Target, a type II toxin-antitoxin system toxin of the death-on-curing family from Sutterella (possibly one domain of it): MTACIRHLAAEEIIRVHDLAVEVFGGLPGVVSQGKVEALIARVINFSAYEGIDDLYALAAMYCIAIARGHVFSDGNKRASMNSAILFLLRNGVRLRSVPGLDDVIVRTAAGEMRLPELAEYFRKMPQTVLRR
Binder, the 94-residue starting design: DPRKSFKKFLKKFKKEAEKKMDDKKEKKEVKSILAEAGDFFFRLMLFIEESEEDEEEERDEIWEEFDEEYKAIVKKMKKLAKKYPEFSFLLKYQ

The two are predicted to dock like this:
């Protein structure tokens, strides 16, 4: 029996963004916590209705939604990458650091990377699967 | 606090990189290493926060992986410091 998928809370996505601003600079601030909450609800509802329980597909959904959703004043691309990484980690997958992730996220925000392609990219990244 | 120390180090690295880079080749090489170091820092911070409930043995194995990643980044920073004297301060942070 597959364990329950553990989704992100809005405050966690906001915290991931704020940590990046603290370290790398950029403008702080979320456009609306409600927009982040609505984004998360859309990911969860789409997953439930389409029967998607693939962790990498769900991580890609978070990444796409945040990268294109304009939920922060600045740093949406970095927040999207870090939120997808956090989602996978919460669900037992530690992605390792690799060069080229920035380019993947830029393409994702531009609409040049679709959900199946991004999911496969995450699936093939160097990673360690943790005990659940 | 090693986490605060490494964060301060990354901020200094970023500031010096922005101030000192005139050469496109140097700029690309420095940016790549800075991005890699920053990415490592975020993954470490996320792991610490998320793994508070993990068993100690599994954490030890992951810490070994982080240690390997850290050493690889330090090696790249040392090479950078030798190649570009303006980044010799990188040799202080290990």
């Amino acid at each position: 029996m597959t364990a329950c998928i553990r989704h992100l809370a809005a405050e966690e996505i906001i915290r991931v963004h704020d940590l990046a601003v603290e370290v790398f600079g950029g403008l702080p601030g979320v456009v609306s916590q409600g927009k982040v909450e609505a984004l998360i609800a859309r990911v969860i509802n789409f997953s439930a209705y389409e029967g998607i329980d693939d962790l990498y597909a769900l991580a890609a959904m978070y990444c796409i939604a945040i990268a294109r959703g304009h939920v922060f004043s600045d740093g949406n691309k970095r927040a999207s990458m870090n939120s997808a990484i956090l989602f996978l980690l919460r669900n037992g997958v530690r992605l390792r650091s690799v060069p080229g992730l920035d380019d993947v996220i830029v393409r994702t925000a531009a609409g040049e990377m679709r959900l199946p392609e991004l999911a496969e990219y995450f699936r093939k990244m160097p990673q360690t699967v943790l005990r659940r | 606090d090693p986490r605060k120390s490494f964060k301060k180090f990354l901020k200094k690295f970023k500031k010096e990189a922005e101030k000192k880079m005139d050469d496109k080749k140097e700029k690309k090489e420095v940016k790549s290493i800075l991005a890699e170091a920053g990415d490592f820092f975020f993954r470490l911070m996320l792991f610490i926060e998320e793994s508070e409930e993990d068993e100690e043995e599994e954490r030890d194995e992951i810490w070994e992986e982080f240690d390997e990643e850290y050493k690889a980044i330090v090696k790249k920073m040392k090479k950078l410091a030798k190649k570009y004297p303006e980044f010799s301060f990188l040799l202080k942070y290990q």

The site on the target combined greasy and charged surface. Target helices supplied V16, L19, V23, F24, I85, L86 and L89, an apolar strip with R15, R78, R90, E12 and E22 around it. Beside it ran a strongly basic edge: R94 and L95 on a strand, R96 and S97 in a loop, and R131 and R132 near the chain's end, with T128 and L130 close by.

The starting binder met this surface with three helices. In helix 1, K7 paired with the target's E22 and K14 lay against F24. Helix 2 placed F41, F42 and F47 on the apolar strip, with E49 and E50 reaching R15 and R90. Helix 3 set a row of acids, E58, E65 and E69, along the basic edge, with I62 and F66 between them.

No laboratory measurements stand behind this account; the structures and the binding effects are all computational predictions. Each mutant was built on the incumbent, the best design up to that point, and compared with it.

**Trial 1: E49→D**

The first substitution, E49→D, shortened an acidic side chain in helix 2 of the binder. E49 had formed a salt bridge with the target's R15.

Against the target, E49→D was predicted to make for an essentially unchanged binder, and the starting design remained the incumbent. D49 held no steady contact with the target. Aspartate carries the same charge on a shorter side chain, so it probably fell short of R15, a loss the prediction treated as minor.

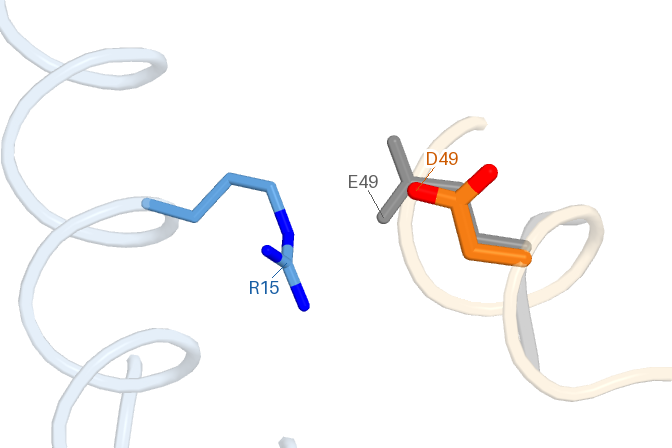
Close-up of E49→D, with the old side chain in gray, the new one in orange and the target's R15 in blue. Each close-up shows one of several predicted models, with close polar atoms joined by dashes; the description keeps to bonds found in a majority of the models.

**Trial 2: E65→V with F66→Y**

Two neighbors in helix 3 changed together. E65 had bridged to the target's R94, rested on R96 and hydrogen-bonded to T128, while F66 had lain against R94.

Scoring of E65→V with F66→Y placed the mutant below the incumbent in predicted binding, and the starting design was kept. The model did not settle on a trustworthy bound arrangement, so no new contacts can be described. Valine has no charge to offer R94, which may have contributed, but the pair does not show how much F66→Y mattered.

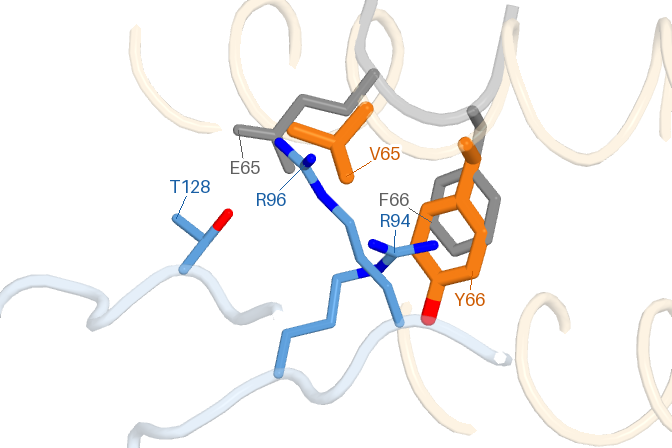
Close-up of E65→V and F66→Y beside the target's R94, R96 and T128.

**Trial 3: E58→A with E65→R**

Both substitutions fell in helix 3. E58 had packed against the target's L130 and R131, and its side chain had hydrogen-bonded to the backbone of R131. E65 had the same contacts with R94, R96 and T128 as before.

Consider E58→A with E65→R, which was predicted to worsen binding by a large margin; the incumbent did not change. Again no reliable pose emerged. Placing an arginine where an acid had faced R94 would be expected to set like charges against each other, though the loss of E58 could also have played a part.

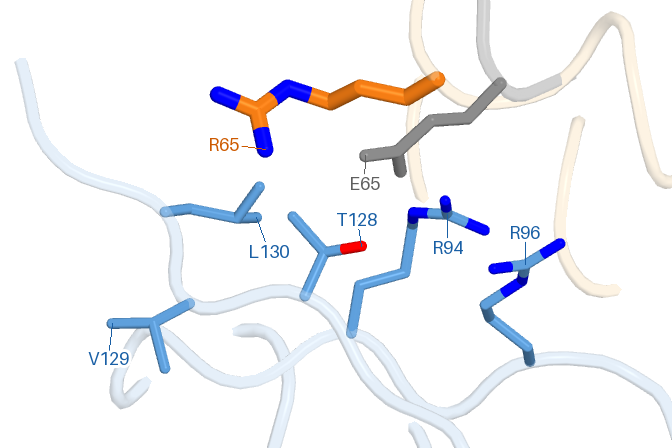
Close-up of E65→R beside the target's R94, R96, T128, V129 and L130.

**Trial 4: A35→N with G38→S**

These substitutions put small polar side chains near the start of helix 2. A35 had only grazed the target's D102, and G38 had made a similarly slight contact with F24.

It was A35→N with G38→S whose consequences were computed here: predicted binding held about level, and the mutant was not carried forward. S38 now rested on F24, N35 made a slight contact with F24, and the binder's R43 added a hydrogen bond to the backbone of R96. Small gains at the rim apparently counted for little.

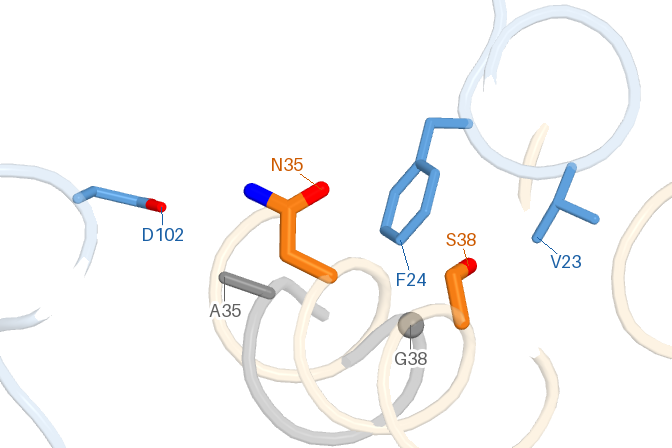
Close-up of A35→N and G38→S beside the target's V23, F24 and D102.

**Trial 5: F47→H with E65→N**

This mutant joined a helix 2 substitution to one in helix 3. F47 had packed against the target's L89; E65 had held its salt bridge to R94 and its contacts with R96 and T128.

The F47→H, E65→N variant was predicted to be a far weaker binder than the incumbent, which stood. No dependable pose was available to show what replaced the old contacts. Asparagine is polar but uncharged, so it could not restore the salt bridge to R94; the share owed to F47→H is unknown.

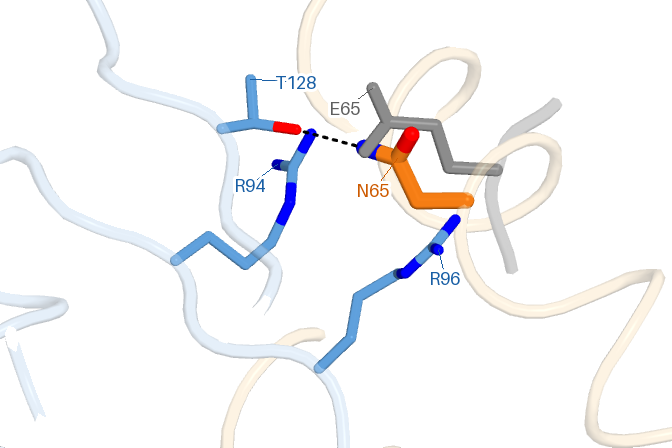
Close-up of E65→N beside the target's R94, R96 and T128.

**Trial 6: E58→Q**

Here E58 changed alone, to the uncharged amide of similar size. In the incumbent it packed against the target's L130 and R131 and hydrogen-bonded through its side chain to the backbone of R131.

Owing to E58→Q, the complex was predicted to strengthen greatly, and this mutant became the incumbent. Q58 kept every one of those contacts. Elsewhere, A35 now lay against D102, E36 against P99, and R43 hydrogen-bonded to the backbone of R96, while K7 no longer packed on E22. Glutamine evidently had the size and polarity the spot needed, but the contacts do not account for so large a gain.

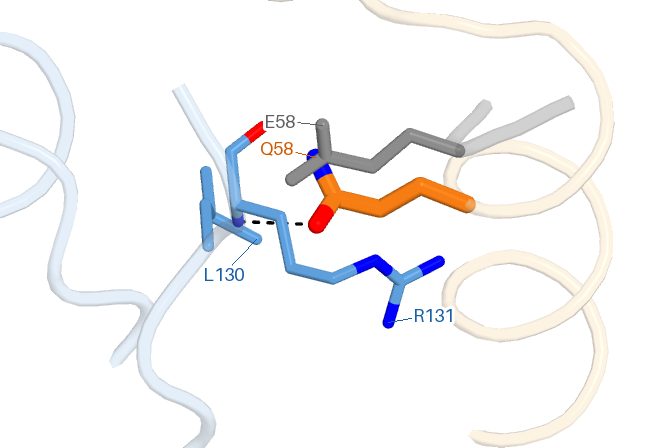
Close-up of E58→Q beside the target's L130 and R131.

**Trial 7: E65→D with A81→G**

E65 was shortened to aspartate while A81, farther along helix 3, became glycine. In the new incumbent E65 bridged to the target's R94, packed on R96 and T128, and hydrogen-bonded to T128. A81 had no steady contact.

Against the target, E65→D with A81→G was predicted to make for a much worse binder, so the E58→Q design stayed. D65 still bridged to R94, added a bridge to R96, and kept its contacts with T128; its backbone also hydrogen-bonded to R94. Yet K7 and L10 lost their packing on V23, and A35 its contact with D102. The contacts at position 65 do not explain the drop, which may reflect that loosening elsewhere.

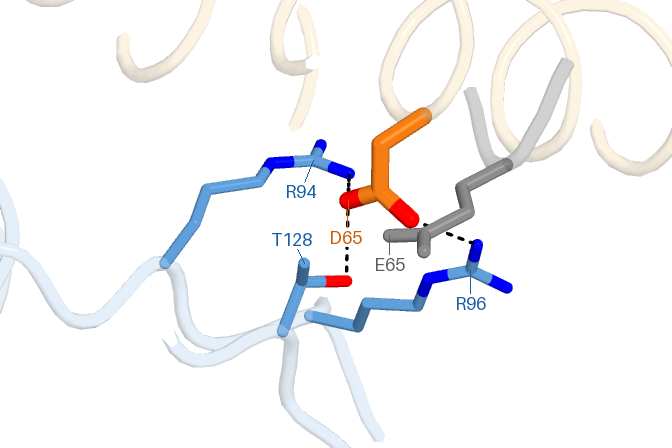
Close-up of E65→D, from the mutant that also carried A81→G, beside the target's R94, R96 and T128.

**Trial 8: E65→D**

The same aspartate was then placed alone on the incumbent, leaving A81 intact. E65 again started with its salt bridge to the target's R94, packing on R96 and T128, and a hydrogen bond to T128.

Scoring of E65→D alone placed it far below the incumbent in predicted binding, and the incumbent was retained. D65 made the same contacts as in the previous mutant. This time K7 and L10 lost V23, and K14 lost its packing on F24. The drop therefore did not require A81→G. Aspartate's shorter side chain may have drawn helix 3 into a less favorable position, but this is only an inference.

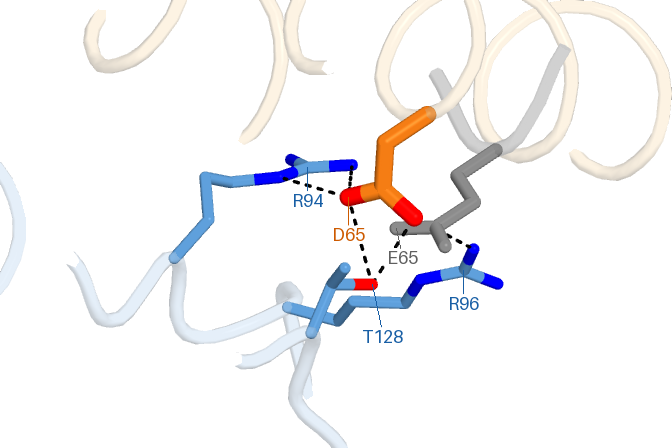
Close-up of E65→D as a single substitution, beside the target's R94, R96 and T128.

**Trial 9: F40→Y with L46→N**

Two helix 2 residues changed. F40 had made a marginal contact with the target's S97, and L46 had packed against L86.

Consider F40→Y with L46→N, which was predicted to worsen binding; the incumbent held its place. Y40 had no steady contact, while N46 still lay against L86. K7 regained E22 and F41 reached L19, but A35 lost D102, E36 lost P99, and R43 lost its hydrogen bond to the backbone of L95. Polar asparagine probably suited leucine-rich surface poorly, although the pair leaves F40→Y equally open to blame.

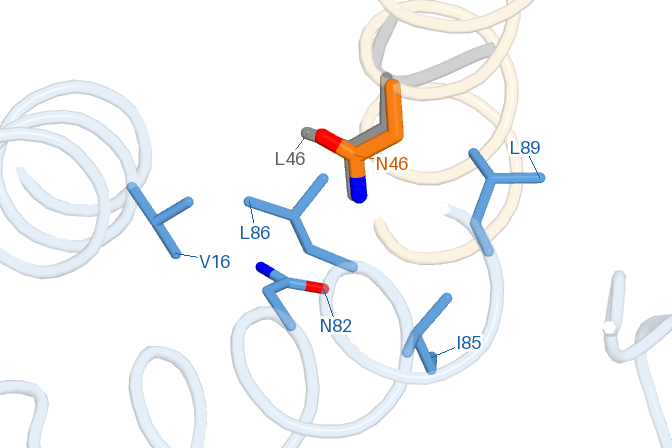
Close-up of L46→N beside the target's V16, N82, I85, L86 and L89.

**Trial 10: F40→M with R43→K**

F40 had its slight contact with the target's S97. R43 did much more: it packed on I85, L95 and S97, and its side chain hydrogen-bonded to the backbone of L95 and R96.

It was F40→M with R43→K whose consequences were computed here: predicted binding worsened greatly, and the mutant was set aside. M40 had no steady contact, and K43 kept only a hydrogen bond to S97. D39 gained a salt bridge with R78, but K7 and L10 lost V23. The loss of packing at position 43 offers a plausible reason, though F40→M was not separated from it.

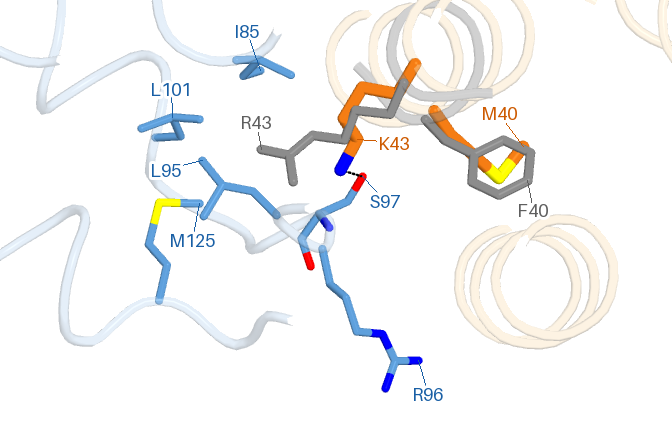
Close-up of F40→M and R43→K beside the target's I85, L95, R96, S97, L101 and M125.

**Trial 11: Q58→S**

This substitution returned to position 58, replacing the incumbent's glutamine with serine. Q58 had packed on the target's L130 and R131 and hydrogen-bonded to the backbone of R131.

The Q58→S variant was predicted to be a far weaker binder than the incumbent, which remained in place. S58 touched nothing steadily. F42 gained V16, but K7 and L10 lost V23, and A35 lost D102. Serine is polar like glutamine but much smaller, so it was probably too short to hold this corner.

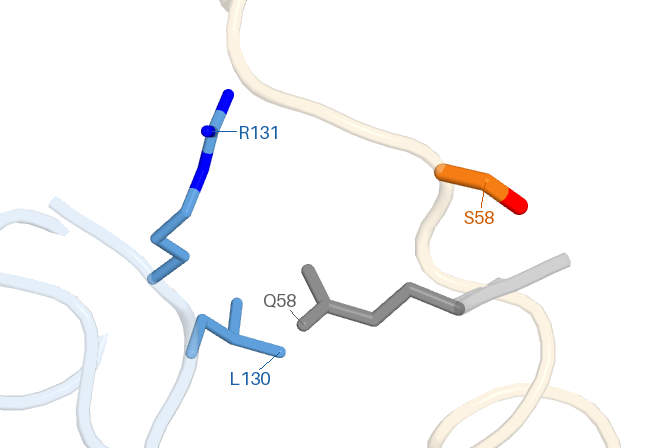
Close-up of Q58→S beside the target's L130 and R131.

**Trial 12: E36→D with E65→P**

E36, in helix 2, had packed against the target's P99. E65, in the middle of helix 3, had its salt bridge to R94 and its contacts with R96 and T128.

Owing to E36→D with E65→P, the complex was predicted to weaken greatly, and the incumbent was unaffected. No credible pose was found. Proline tends to break helices, and this one also removed the acid facing R94; the contribution of E36→D cannot be told.

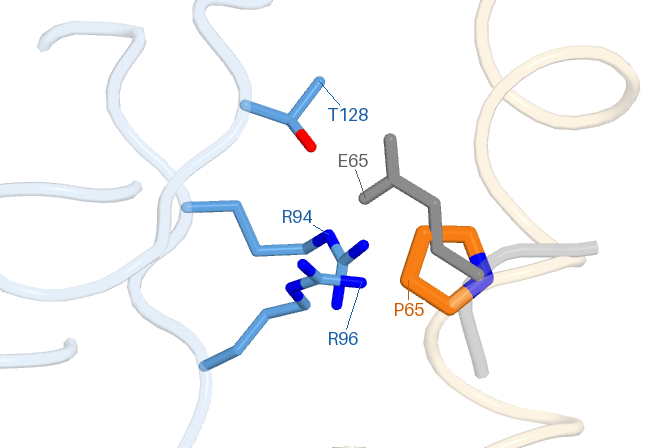
Close-up of E65→P beside the target's R94, R96 and T128.

**Trial 13: E49→D with E61→R**

E49→D returned, now paired with a charge reversal in helix 3. E49 had bridged to the target's R15, and E61 to R131.

Against the target, E49→D with E61→R was predicted to make for a much worse binder, and nothing was carried forward. D49 had no steady contact, and R61 made only marginal contact with L130 and R131. An arginine facing R131 sets like charges together, a likely cause, especially as E49→D alone had been nearly neutral on the starting design.

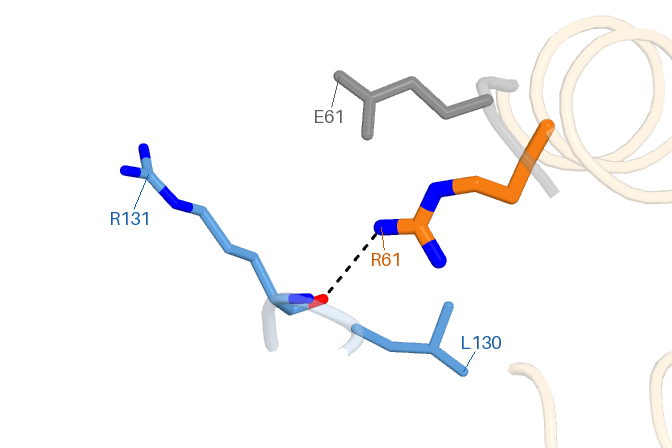
Close-up of E61→R beside the target's L130 and R131, with the old binder laid onto the new pose.

**Trial 14: F40→T**

F40 was replaced on its own, by a smaller, polar residue. In the incumbent it had only a faint contact with the target's S97.

Scoring of F40→T placed it below the incumbent in predicted binding, so the phenylalanine stayed. T40 kept the same faint contact. K7 gained E22, but E36 lost P99, D54 lost its salt bridge with R132, and E69 lost its packing on R96. Since F40 hardly met the target, it may have mattered more for support within the binder.

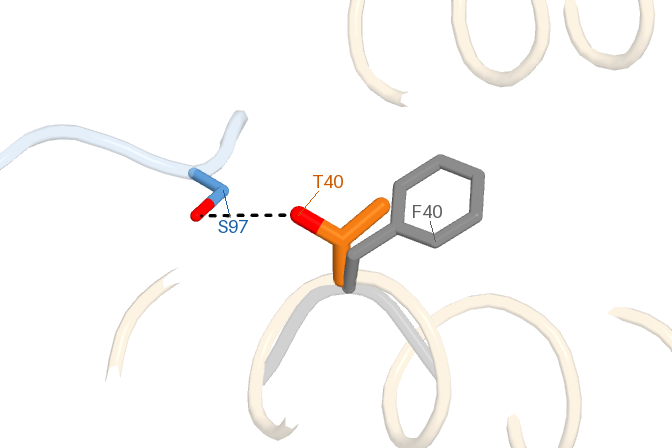
Close-up of F40→T beside the target's S97.

**Trial 15: E68→P with E69→P**

Two adjacent acids in helix 3 became prolines. E68 had bridged to the target's R96. E69 had bridged to R94 and R96, packed on R96 and S97, and hydrogen-bonded through its side chain to the backbone of S97.

Consider E68→P with E69→P, which was predicted to worsen binding by a large margin; the incumbent was kept. The model gave no reliable pose. Consecutive prolines would be expected to disrupt the helix, besides removing both acids from the basic edge.

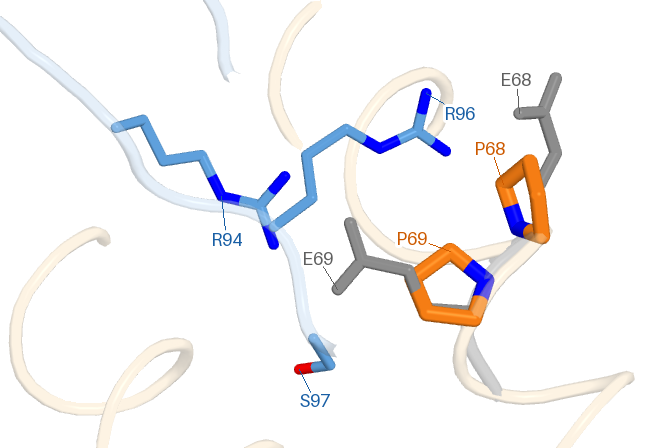
Close-up of E68→P and E69→P beside the target's R94, R96 and S97, with the variant laid onto the earlier design's pose.

**Trial 16: K14→R with R43→M**

K14, in helix 1, had packed on the target's F24 and hydrogen-bonded to its backbone. R43, in helix 2, had packed on I85, L95 and S97 and hydrogen-bonded to the backbone of L95 and R96.

It was K14→R with R43→M whose consequences were computed here: predicted binding improved, and the double mutant became the incumbent. R14 hydrogen-bonded to the backbone of both V23 and F24 and still packed on F24. M43 gave up its hydrogen bonds but packed on I85, L95, R96 and S97. An apolar side chain plausibly suited I85 and L95, though the two substitutions were not tested apart.

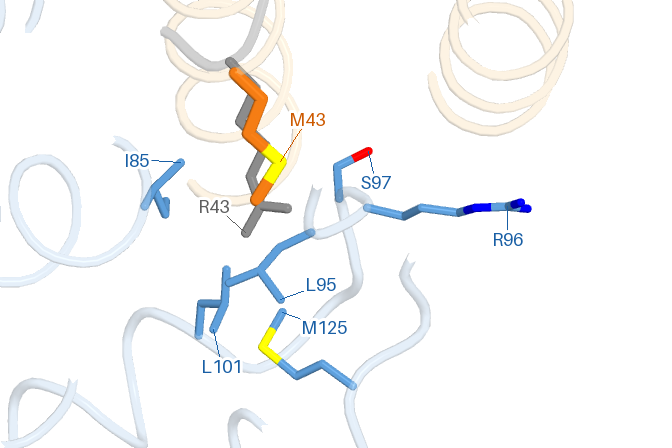
Close-up of R43→M beside the target's I85, L95, R96, S97, L101 and M125.

**Trial 17: L46→V with F47→Y**

Neighboring helix 2 residues changed. L46 had packed on the target's I85 and L86, and F47 on L89.

The L46→V, F47→Y variant was predicted to be a stronger binder than the incumbent and replaced it. V46 packed on L86 and L89, and Y47 stayed on L89. F42 moved, gaining V16 and I85 while leaving A20, V23 and F24. Both new side chains retained the apolar or aromatic character this strip seems to accept, but the contacts shifted more than they grew and explain the gain only in part.

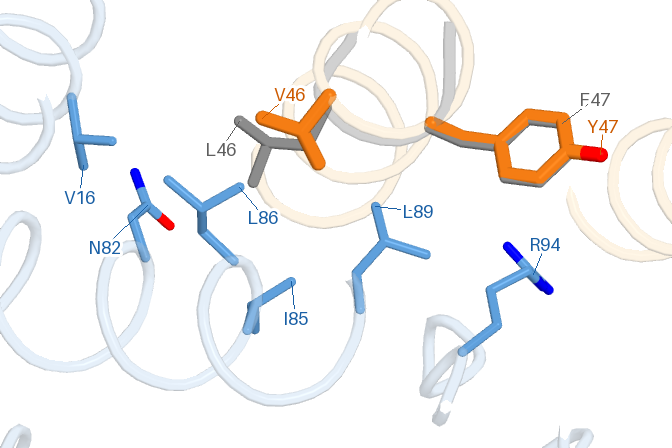
Close-up of L46→V and F47→Y beside the target's V16, N82, I85, L86, L89 and R94.

**Trial 18: F42→L with E65→D**

F42 had packed on the target's V16, L19, N82 and I85. E65 had bridged to R94 and R96, rested on R96 and hydrogen-bonded to T128.

Owing to F42→L with E65→D, the complex was predicted to weaken greatly, and the incumbent survived. L42 touched L19, A20, V23, F24 and N82 but lost V16 and I85. D65 kept its salt bridges and its hydrogen bond, while K7 and L10 again lost V23. The result matches the earlier drop with E65→D alone; whether F42→L added to it is unresolved.

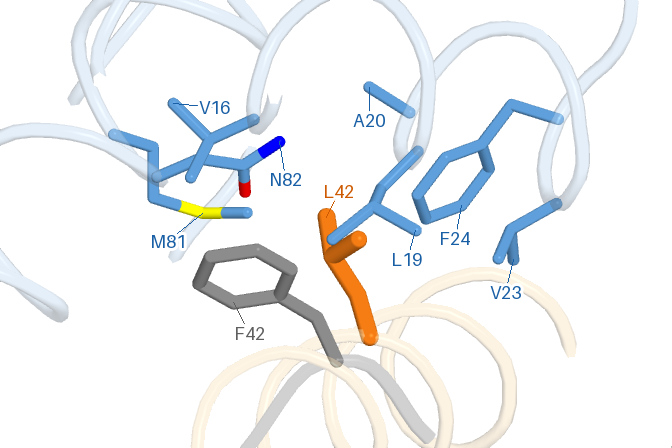
Close-up of F42→L beside the target's V16, L19, A20, V23, F24, M81 and N82.

**The final design**

The best design overall was the mutant from trial 17, carrying K14→R, R43→M, L46→V, F47→Y and E58→Q. It was predicted to bind far better than the starting design, in a confidently modelled pose.

Final design: DPRKSFKKFLKKFRKEAEKKMDDKKEKKEVKSILAEAGDFFFMLMVYIEESEEDEEEQRDEIWEEFDEEYKAIVKKMKKLAKKYPEFSFLLKYQ

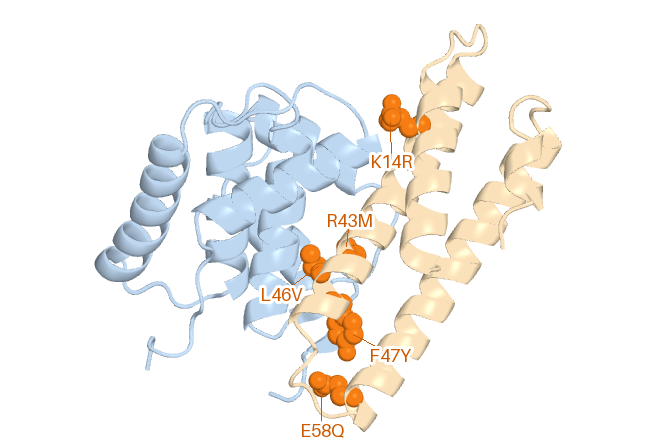
The whole final complex, with the target in pale blue, the binder in pale orange and the side chains that differ from the start as orange spheres.

**What this target wants from a binder**

The predictions favored an acidic helix 3 against the target's basic edge. Position 65 was the clearest case: glutamate bridged to R94, and every replacement tried there fell, including aspartate on its own. Acids at 61 and 69 also paired with target arginines. Arginine at 61 and proline at 68 and 69 appeared only in mutants that fell far, so reversed charge and helix breakers are best avoided here.

Position 58 favored glutamine, long enough to rest on L130 and R131 and hydrogen-bond to the backbone of R131. Serine was far worse, and alanine fared badly in a pair.

Helix 2 favored apolar and aromatic side chains over V16, L19, I85, L86 and L89. Phenylalanine at 42, methionine at 43, valine at 46 and tyrosine at 47 all belong to the best design, though the last three arrived in pairs and their separate worth is unknown. Lysine at 43 and asparagine at 46 appeared in weaker pairs. Phenylalanine at 40 is worth keeping despite its slight contact, since threonine alone was worse.

Helix 1 appeared to favor basic residues: K7 paired with E22, and R14 reached the backbone of V23 and F24. Positions 35 and 38 tolerated small polar changes together, and E49→D alone cost little, so these look like freer places to vary.